The site on this WYL domain-containing protein asks a binder to solve two chemical problems at once. It carries opposite charges, a cluster of arginines in one region and neighbouring aspartates in another, and it also exposes aromatic rings and polar backbone along its strands and loops. A binder has to cover the nonpolar surface while replacing the water it strips from the polar groups.

Target sequence: MPAPSRPLPRPFSYHWGNGRVVEEASYTGRHHEPAIQLLEYDDGEAAGSWSIRFCFYNKEGRFQRSPLVVSEDELEGLRATLAQTPRLRALLRRLVQED

Starting sequence of the 79-residue helical minibinder: MSKKERKLRRFGRKMGRLVAAINEQAEKGNVEKAKEILAEIKRQVAKIPPELDDLVRDELLAYYEDKMEYYERIIKAIS

A model of the two together, with the target as the first chain:
Amino acid sequence: MPAPSRPLPRPFSYHWGNGRVVEEASYTGRHHEPAIQLLEYDDGEAAGSWSIRFCFYNKEGRFQRSPLVVSEDELEGLRATLAQTPRLRALLRRLVQED
Amino acid sequence: MSKKERKLRRFGRKMGRLVAAINEQAEKGNVEKAKEILAEIKRQVAKIPPELDDLVRDELLAYYEDKMEYYERIIKAIS
Repeated sequence: MPAPSRPLPRPFSYHWGNGRVVEEASYTGRHHEPAIQLLEYDDGEAAGSWSIRFCFYNKEGRFQRSPLVVSEDELEGLRATLAQTPRLRALLRRLVQED
Repeated sequence: MSKKERKLRRFGRKMGRLVAAINEQAEKGNVEKAKEILAEIKRQVAKIPPELDDLVRDELLAYYEDKMEYYERIIKAIS
């Protein structure tokens, strides 16, 4: 069984809130390691909410700058616009759907 | 909660106040005050505890270093 690549949970601190990274899906690709992470907030402005962080690590395991952090509200907004982008929506469905 | 994690939470709350303050001063065009707040932001980032786990510190620094560069650009634009 492969070991987790990074410890969970682990703390993070953004200016809008503090909390922990509690889940991570990642894949070691040819050029970098894309990751999708669940951030749960327990302190600051965002306390009680969550974000999804889309990010990547380089081949040395270093976190790359400018991750995309999507709050609950922002995810709902993006969801509303996906009706107008059926090919994109289909690909995102493949990412999250079991079948 | 560990002592290291408490320090990180205090840092985060302080950064929240500083970011709100620099946003307000930049919006008002108060260049000199915005510069003072950015200097304080830089001082706080320099104090990020070295005892944090390397992974946690790496992820933290990536965010706040990008933020400091952003505010440098904003201040230049309103100067």

Structures and outcomes alike are computed, with each effect on binding taken from an interface score rather than an experiment. In the starting model, binder helix 1 lies against target P11, S13, H15 and N18 and reaches R20, D42 and D43. Binder helix 3 runs from target R6 and R10 past Y14, H15 and W16 to R65. Each design is made from the running best and compared with it, beginning with this sequence.

V56->I, in binder helix 3, is predicted to be neutral. Valine rests against target R10 and P11, and isoleucine does the same. Both are branched and nonpolar, and the extra carbon seems to fit without finding anything new to cover. The starting design remains the running best.

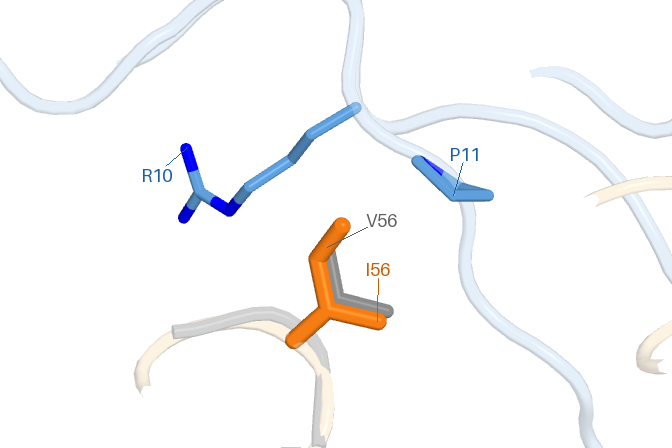
Binder V56->I beside target R10 and P11, with the old side chain gray, the new one orange and target residues blue. Dashes in these pictures mark polar contacts in a single prediction; the discussion ignores those that don't recur across predictions.

With L8->Y in helix 1, predicted binding is greatly reduced. Leucine fits against target P11 and S13, whereas tyrosine keeps only P11. Binder R9 also loses its backbone hydrogen bond with target N18, and binder Y64 its bond to the backbone of target S13. The ring is probably too bulky here and disturbs the surrounding fit. L8 stays.

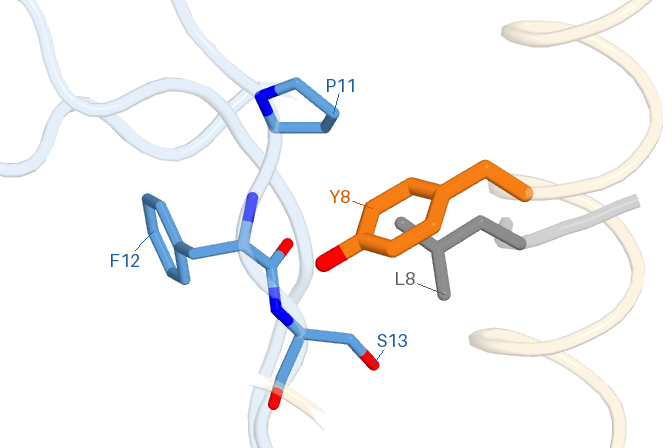
Binder L8->Y with target P11, F12 and S13.

R9->Y, the next position along helix 1, is predicted to be beneficial. Arginine forms a salt bridge with target D42 but sits near the like charge of target R20. Tyrosine keeps the backbone hydrogen bond with target N18, lies against N18, D42 and D43, and hydrogen-bonds to D42. Relief of repulsion and broader packing plausibly outweigh the loss of the salt bridge and of the bond from binder Y64 to the target S13 backbone. Y9 is carried forward.

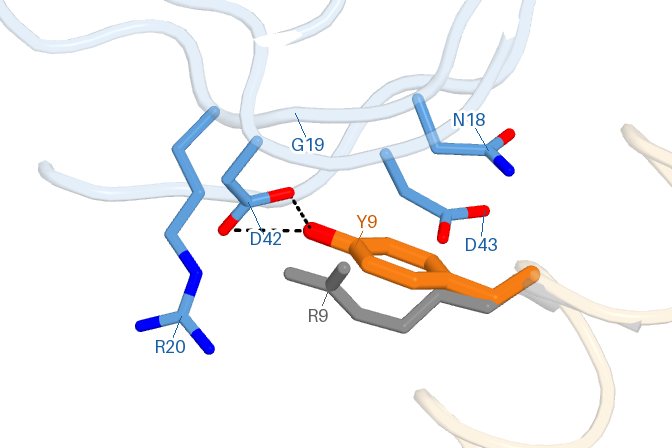
Binder R9->Y among target N18, G19, R20, D42 and D43.

L55->T in helix 3 improves predicted binding. Both side chains lie against target R6 and R10, where a small polar residue may be a better neighbour than leucine. Farther along the helix, binder E65 gains a salt bridge with target R65 as binder A62 loses contact with it, so the benefit need not be local. T55 joins Y9 in the running best.

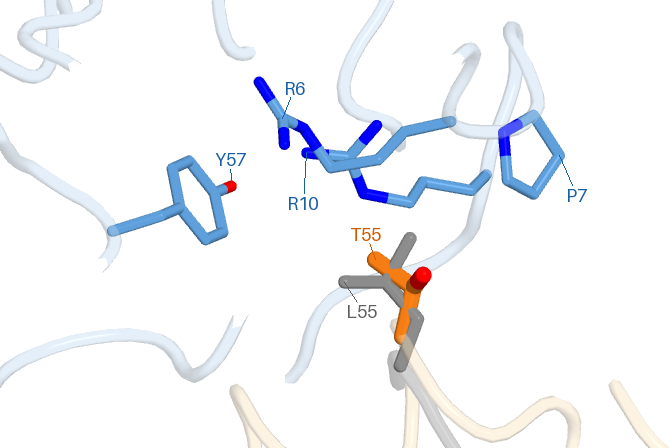
Binder L55->T near target R6, P7, R10 and Y57.

V31->A in helix 2 leaves predicted binding unchanged. Neither residue makes lasting contact with the target, which fits the lack of effect from trimming the side chain. The mutation is not kept.

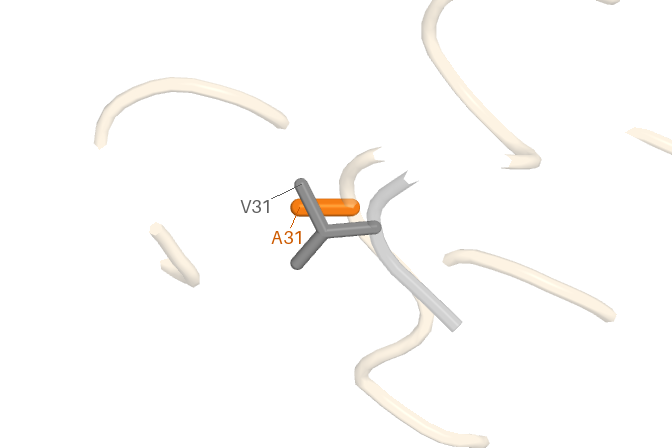
Binder V31->A, with no target residue near enough to draw.

M15->Q in helix 1 is also predicted to be neutral. Methionine and glutamine each only graze target H15. Binder Y64 picks up packing and a backbone hydrogen bond at target S13, but these bring no clear advantage, and M15 is retained.

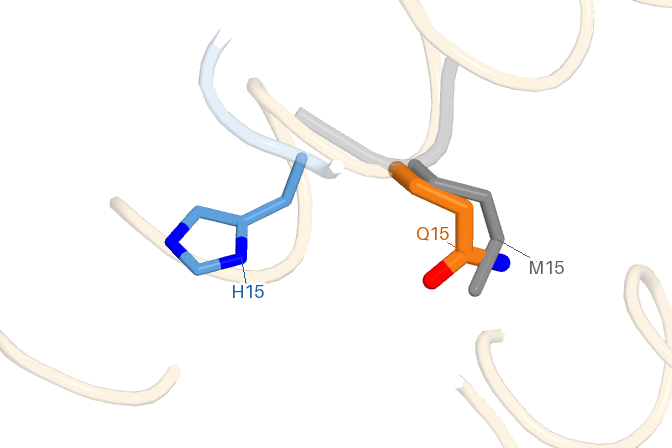
Binder M15->Q next to target H15.

The Y9->H design is predicted to bind worse. In the running best, binder Y9 covers target N18, G19 and D42, hydrogen-bonding to D42 and the G19 backbone. Histidine preserves the interactions with N18 and touches target D43, but gives up G19 and D42. Its smaller ring apparently cannot span the distance that the phenol does. Y9 stays.

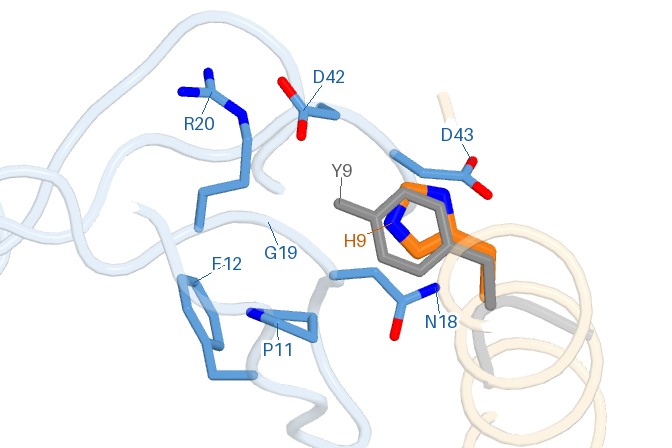
Binder Y9->H with target residues including N18, G19, D42 and D43.

R13->Y, a turn farther along helix 1, is inferior by the score. The arginine pairs with target D43, while tyrosine loses that salt bridge and merely brushes target N18. This position seems to benefit from a long, positively charged side chain, and R13 is kept.

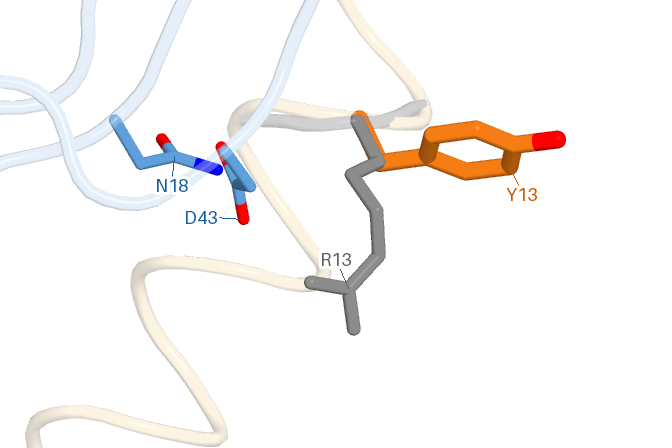
Binder R13->Y beside target N18 and D43.

Y9->W/E59->H/Y63->R, spanning helices 1 and 3, is predicted to be strongly deleterious. The design cannot be placed reliably on the target, so only the old contacts are informative. Binder Y9 hydrogen-bonds to target G19 and D42, binder E59 pairs with target R10 and R53, and binder Y63 meets target Y14, H15 and W16. Removing an acid and adding an arginine may be costly on such a basic surface, but this design cannot apportion the blame. It is discarded.

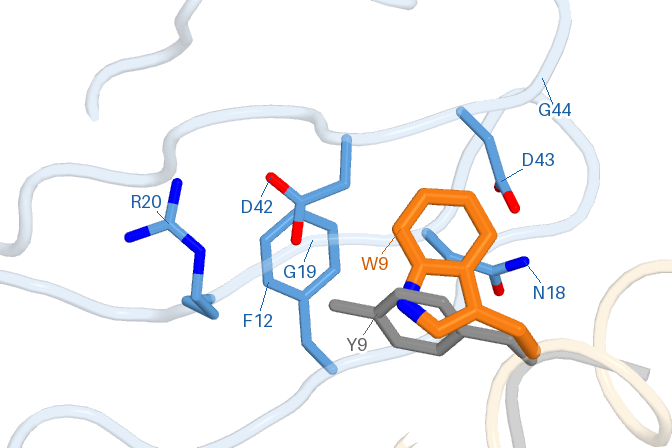
Binder Y9->W, laid onto the earlier design's pose, near target N18, G19, R20, D42 and D43.

Y9->R, which restores the starting residue with T55 now present, reduces predicted binding. Arginine recovers the salt bridge with target D42 along with its closeness to target R20, and the tyrosine's contacts with target N18 and G19 disappear. Added packing of binder R13 against target D43 does not compensate. The reversal supports a preference for the uncharged phenol between these opposite charges, and Y9 remains.

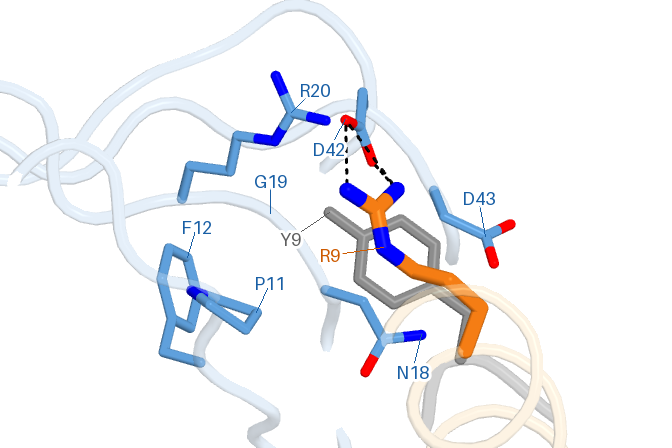
Binder Y9->R with target residues including N18, G19, R20 and D42.

R13->E/A62->L/Y64->Q is far inferior by the score. No dependable bound arrangement emerges to show the new contacts. Previously, binder R13 pairs with target D43, binder A62 sits against target F63, and binder Y64 lies on target Y14 while bonding to the H15 backbone. Repulsion between acids, crowding by leucine and loss of aromatic packing are all plausible, but none is isolated. The running best is unaltered.

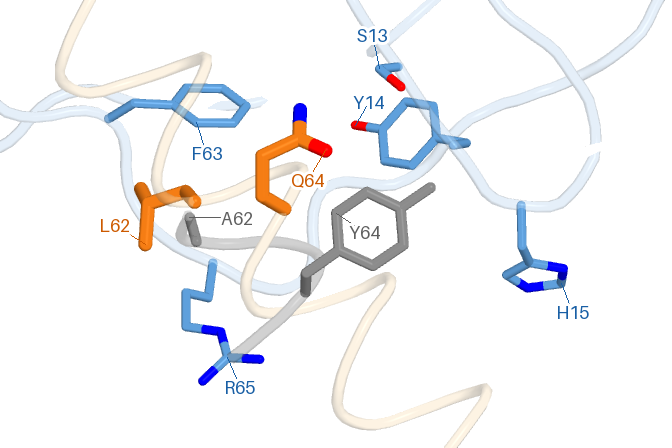
Binder A62->L and Y64->Q with target S13, Y14, H15, F63 and R65.

For G16->S in helix 1, predicted binding is about the same. Glycine hardly reaches target H15, whereas serine contacts it and hydrogen-bonds to its backbone. Meanwhile binder Y9 gains contact with target D43 but loses its bond to the target G19 backbone, so the gains and the loss may cancel. G16 stays.

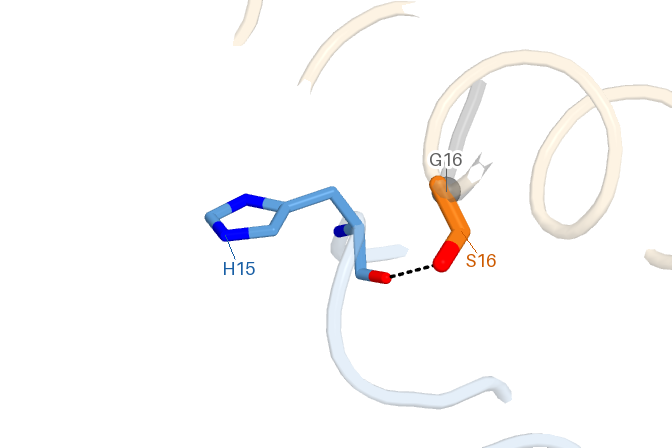
Binder G16->S beside target H15.

P49->A/D54->E/Y63->H is predicted to bind better. Binder positions 49, in helix 2, and 54, in helix 3, have no persistent target contact before or after. Histidine at 63 does what tyrosine does, lying against target Y14 and W16 and hydrogen-bonding to H15. Around it, binder Y64 and K67 gain packing against target H15 and binder D66 bonds to target S66, while binder D58 loses its bond to the target F63 backbone. The smaller ring may let helix 3 settle differently, though the other mutations could also act through the binder's own shape. All three are carried forward, with none individually credited.

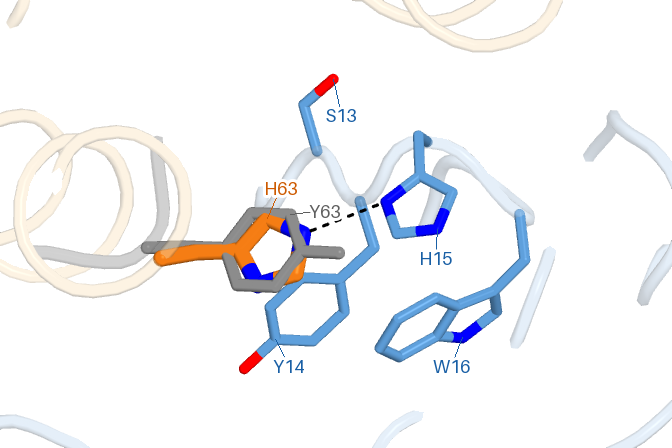
Binder Y63->H against target S13, Y14, H15 and W16.

A26->I in helix 1 is predicted to be neutral. Neither side chain engages the target. The hydrogen bond from binder D66 to target S66 disappears without evident cost, suggesting that it contributes little. A26 is retained.

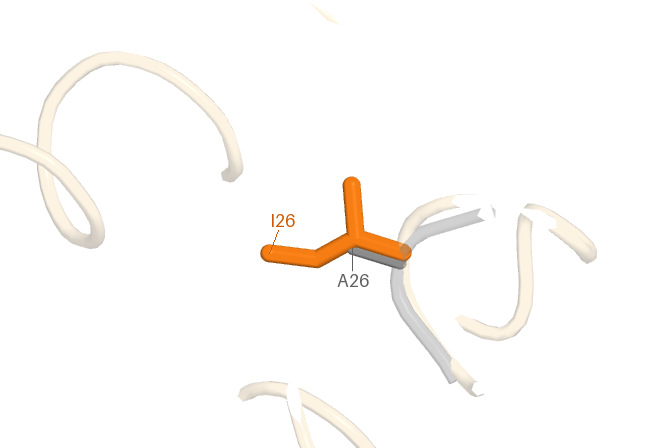
Binder A26->I, with no target residue within drawing range.

With V56->H/L60->M/K67->Q, all in helix 3, predicted binding is sharply reduced. Binder H56 exchanges valine's contact with target R10 for F12, keeps P11 and hydrogen-bonds to S13. Methionine, like leucine, only skims target S13, and glutamine loses most of lysine's contact with target H15. In helix 1, binder L8 comes away from target P11 and S13, and binder Y9 loses its backbone bond with target N18 while gaining contact with D43. Histidine may intrude on the surface that L8 occupies, but that mutation is not tested alone. None is kept.

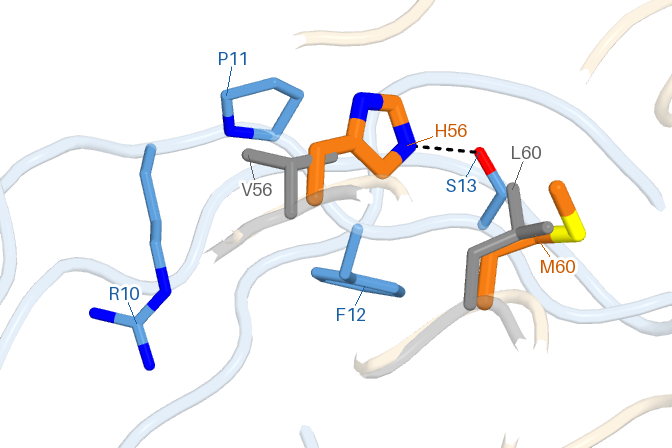
Binder V56->H and L60->M along target R10, P11, F12 and S13.

Y9->Q is predicted to be deleterious. Glutamine touches only target D43, forfeiting tyrosine's packing and hydrogen bonds at target N18, G19 and D42. As with histidine and arginine, the ability to hydrogen-bond seems insufficient without the reach and rigid, flat shape of the phenol. Y9 is retained.

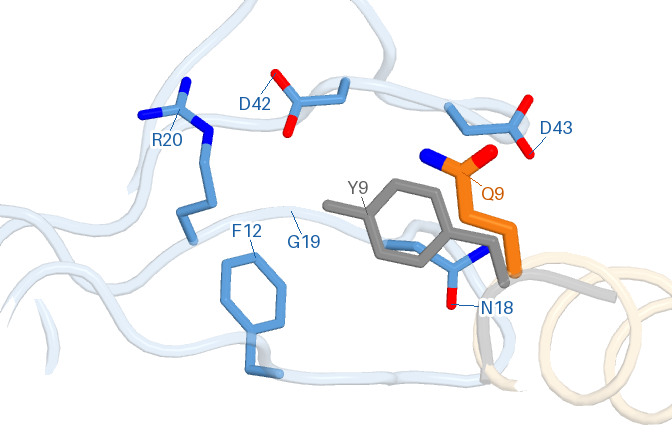
Binder Y9->Q among target F12, N18, G19, R20, D42 and D43.

E69->G in helix 3 leaves predicted binding essentially unchanged. Glycine gives up a salt bridge with target R65 and makes no contact in its place. Binder D66 also pairs with that arginine, which may make the glutamate dispensable. The running best keeps E69.

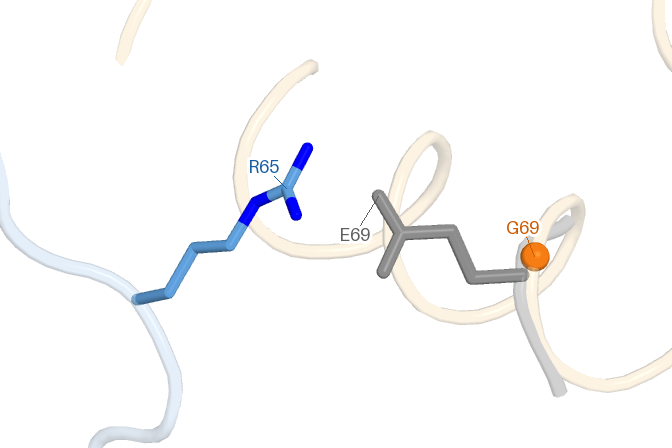
Binder E69->G near target R65.

The E65->Y design, also altered in helix 3, is predicted to bind worse. Glutamate has only marginal contact with target R65 in the running best, and tyrosine lies against it. Binder E59 gains packing with target Y57, and binder L60 with target P11 and F12. However, binder T55 leaves target R6 and R10, and binder L8 leaves target S13. The ring may shift the binder at the expense of more useful contacts, and losing negative charge near arginines could add to the cost. E65 stays.

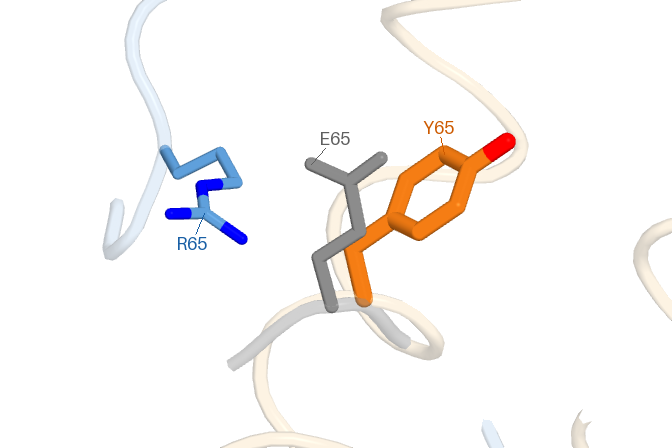
Binder E65->Y beside target R65.

E59->H on its own is predicted to be strongly deleterious. The glutamate forms salt bridges with target R10 and R53, hydrogen-bonds to Y57 and rests against F63. With histidine, the model finds no trustworthy placement for the binder. A mostly uncharged ring presumably cannot replace a carboxylate between arginines. This mutation could be enough to account for the outcome of Y9->W/E59->H/Y63->R, though that does not show its companions to be harmless. E59 is kept.

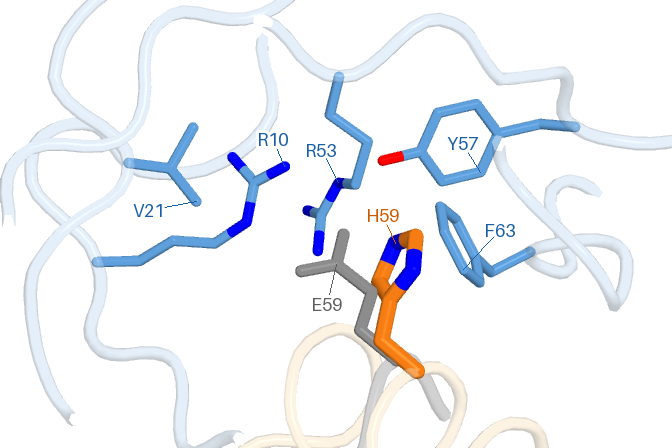
Binder E59->H, laid onto the earlier design's pose, with target R10, V21, R53, Y57 and F63.

The best design overall carries R9->Y/P49->A/D54->E/L55->T/Y63->H. It is predicted to bind far better than the starting design, and its interface is modelled with confidence.

Final sequence: MSKKERKLYRFGRKMGRLVAAINEQAEKGNVEKAKEILAEIKRQVAKIAPELDETVRDELLAHYEDKMEYYERIIKAIS

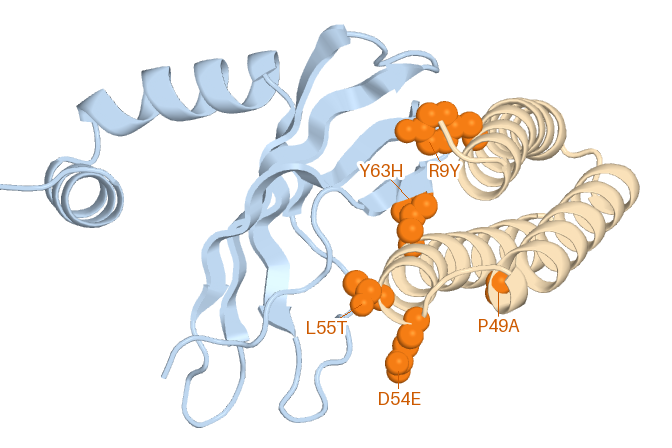
The whole final complex, with the target pale blue, the binder pale orange and side chains that differ from the start as orange spheres.

The predictions favor a binder that matches the target's charges locally. Binder position 59 needs a carboxylate, here glutamate, to meet target R10, R53 and Y57, and position 13 favors arginine opposite target D43. At binder position 9, where target R20 lies near D42, tyrosine is preferred to arginine, histidine or glutamine, apparently because it combines flat packing with a well-placed hydroxyl. Beside target R6 and R10, binder position 55 does better with threonine than leucine.

For packing, the predictions favor modest aliphatic side chains around target P11: leucine at binder position 8, and valine or isoleucine at 56. Target Y14, H15 and W16 are met by rings that can hydrogen-bond, binder H63 and Y64, although these positions are only varied alongside others. The changes to avoid are removing the charge at binder 59 or 13 and placing a bulky ring at 8 or 65. An extra hydrogen bond from binder 16 or a salt bridge from 69 makes little predicted difference, and new contacts are not favored when they displace those already holding helices 1 and 3 against the target.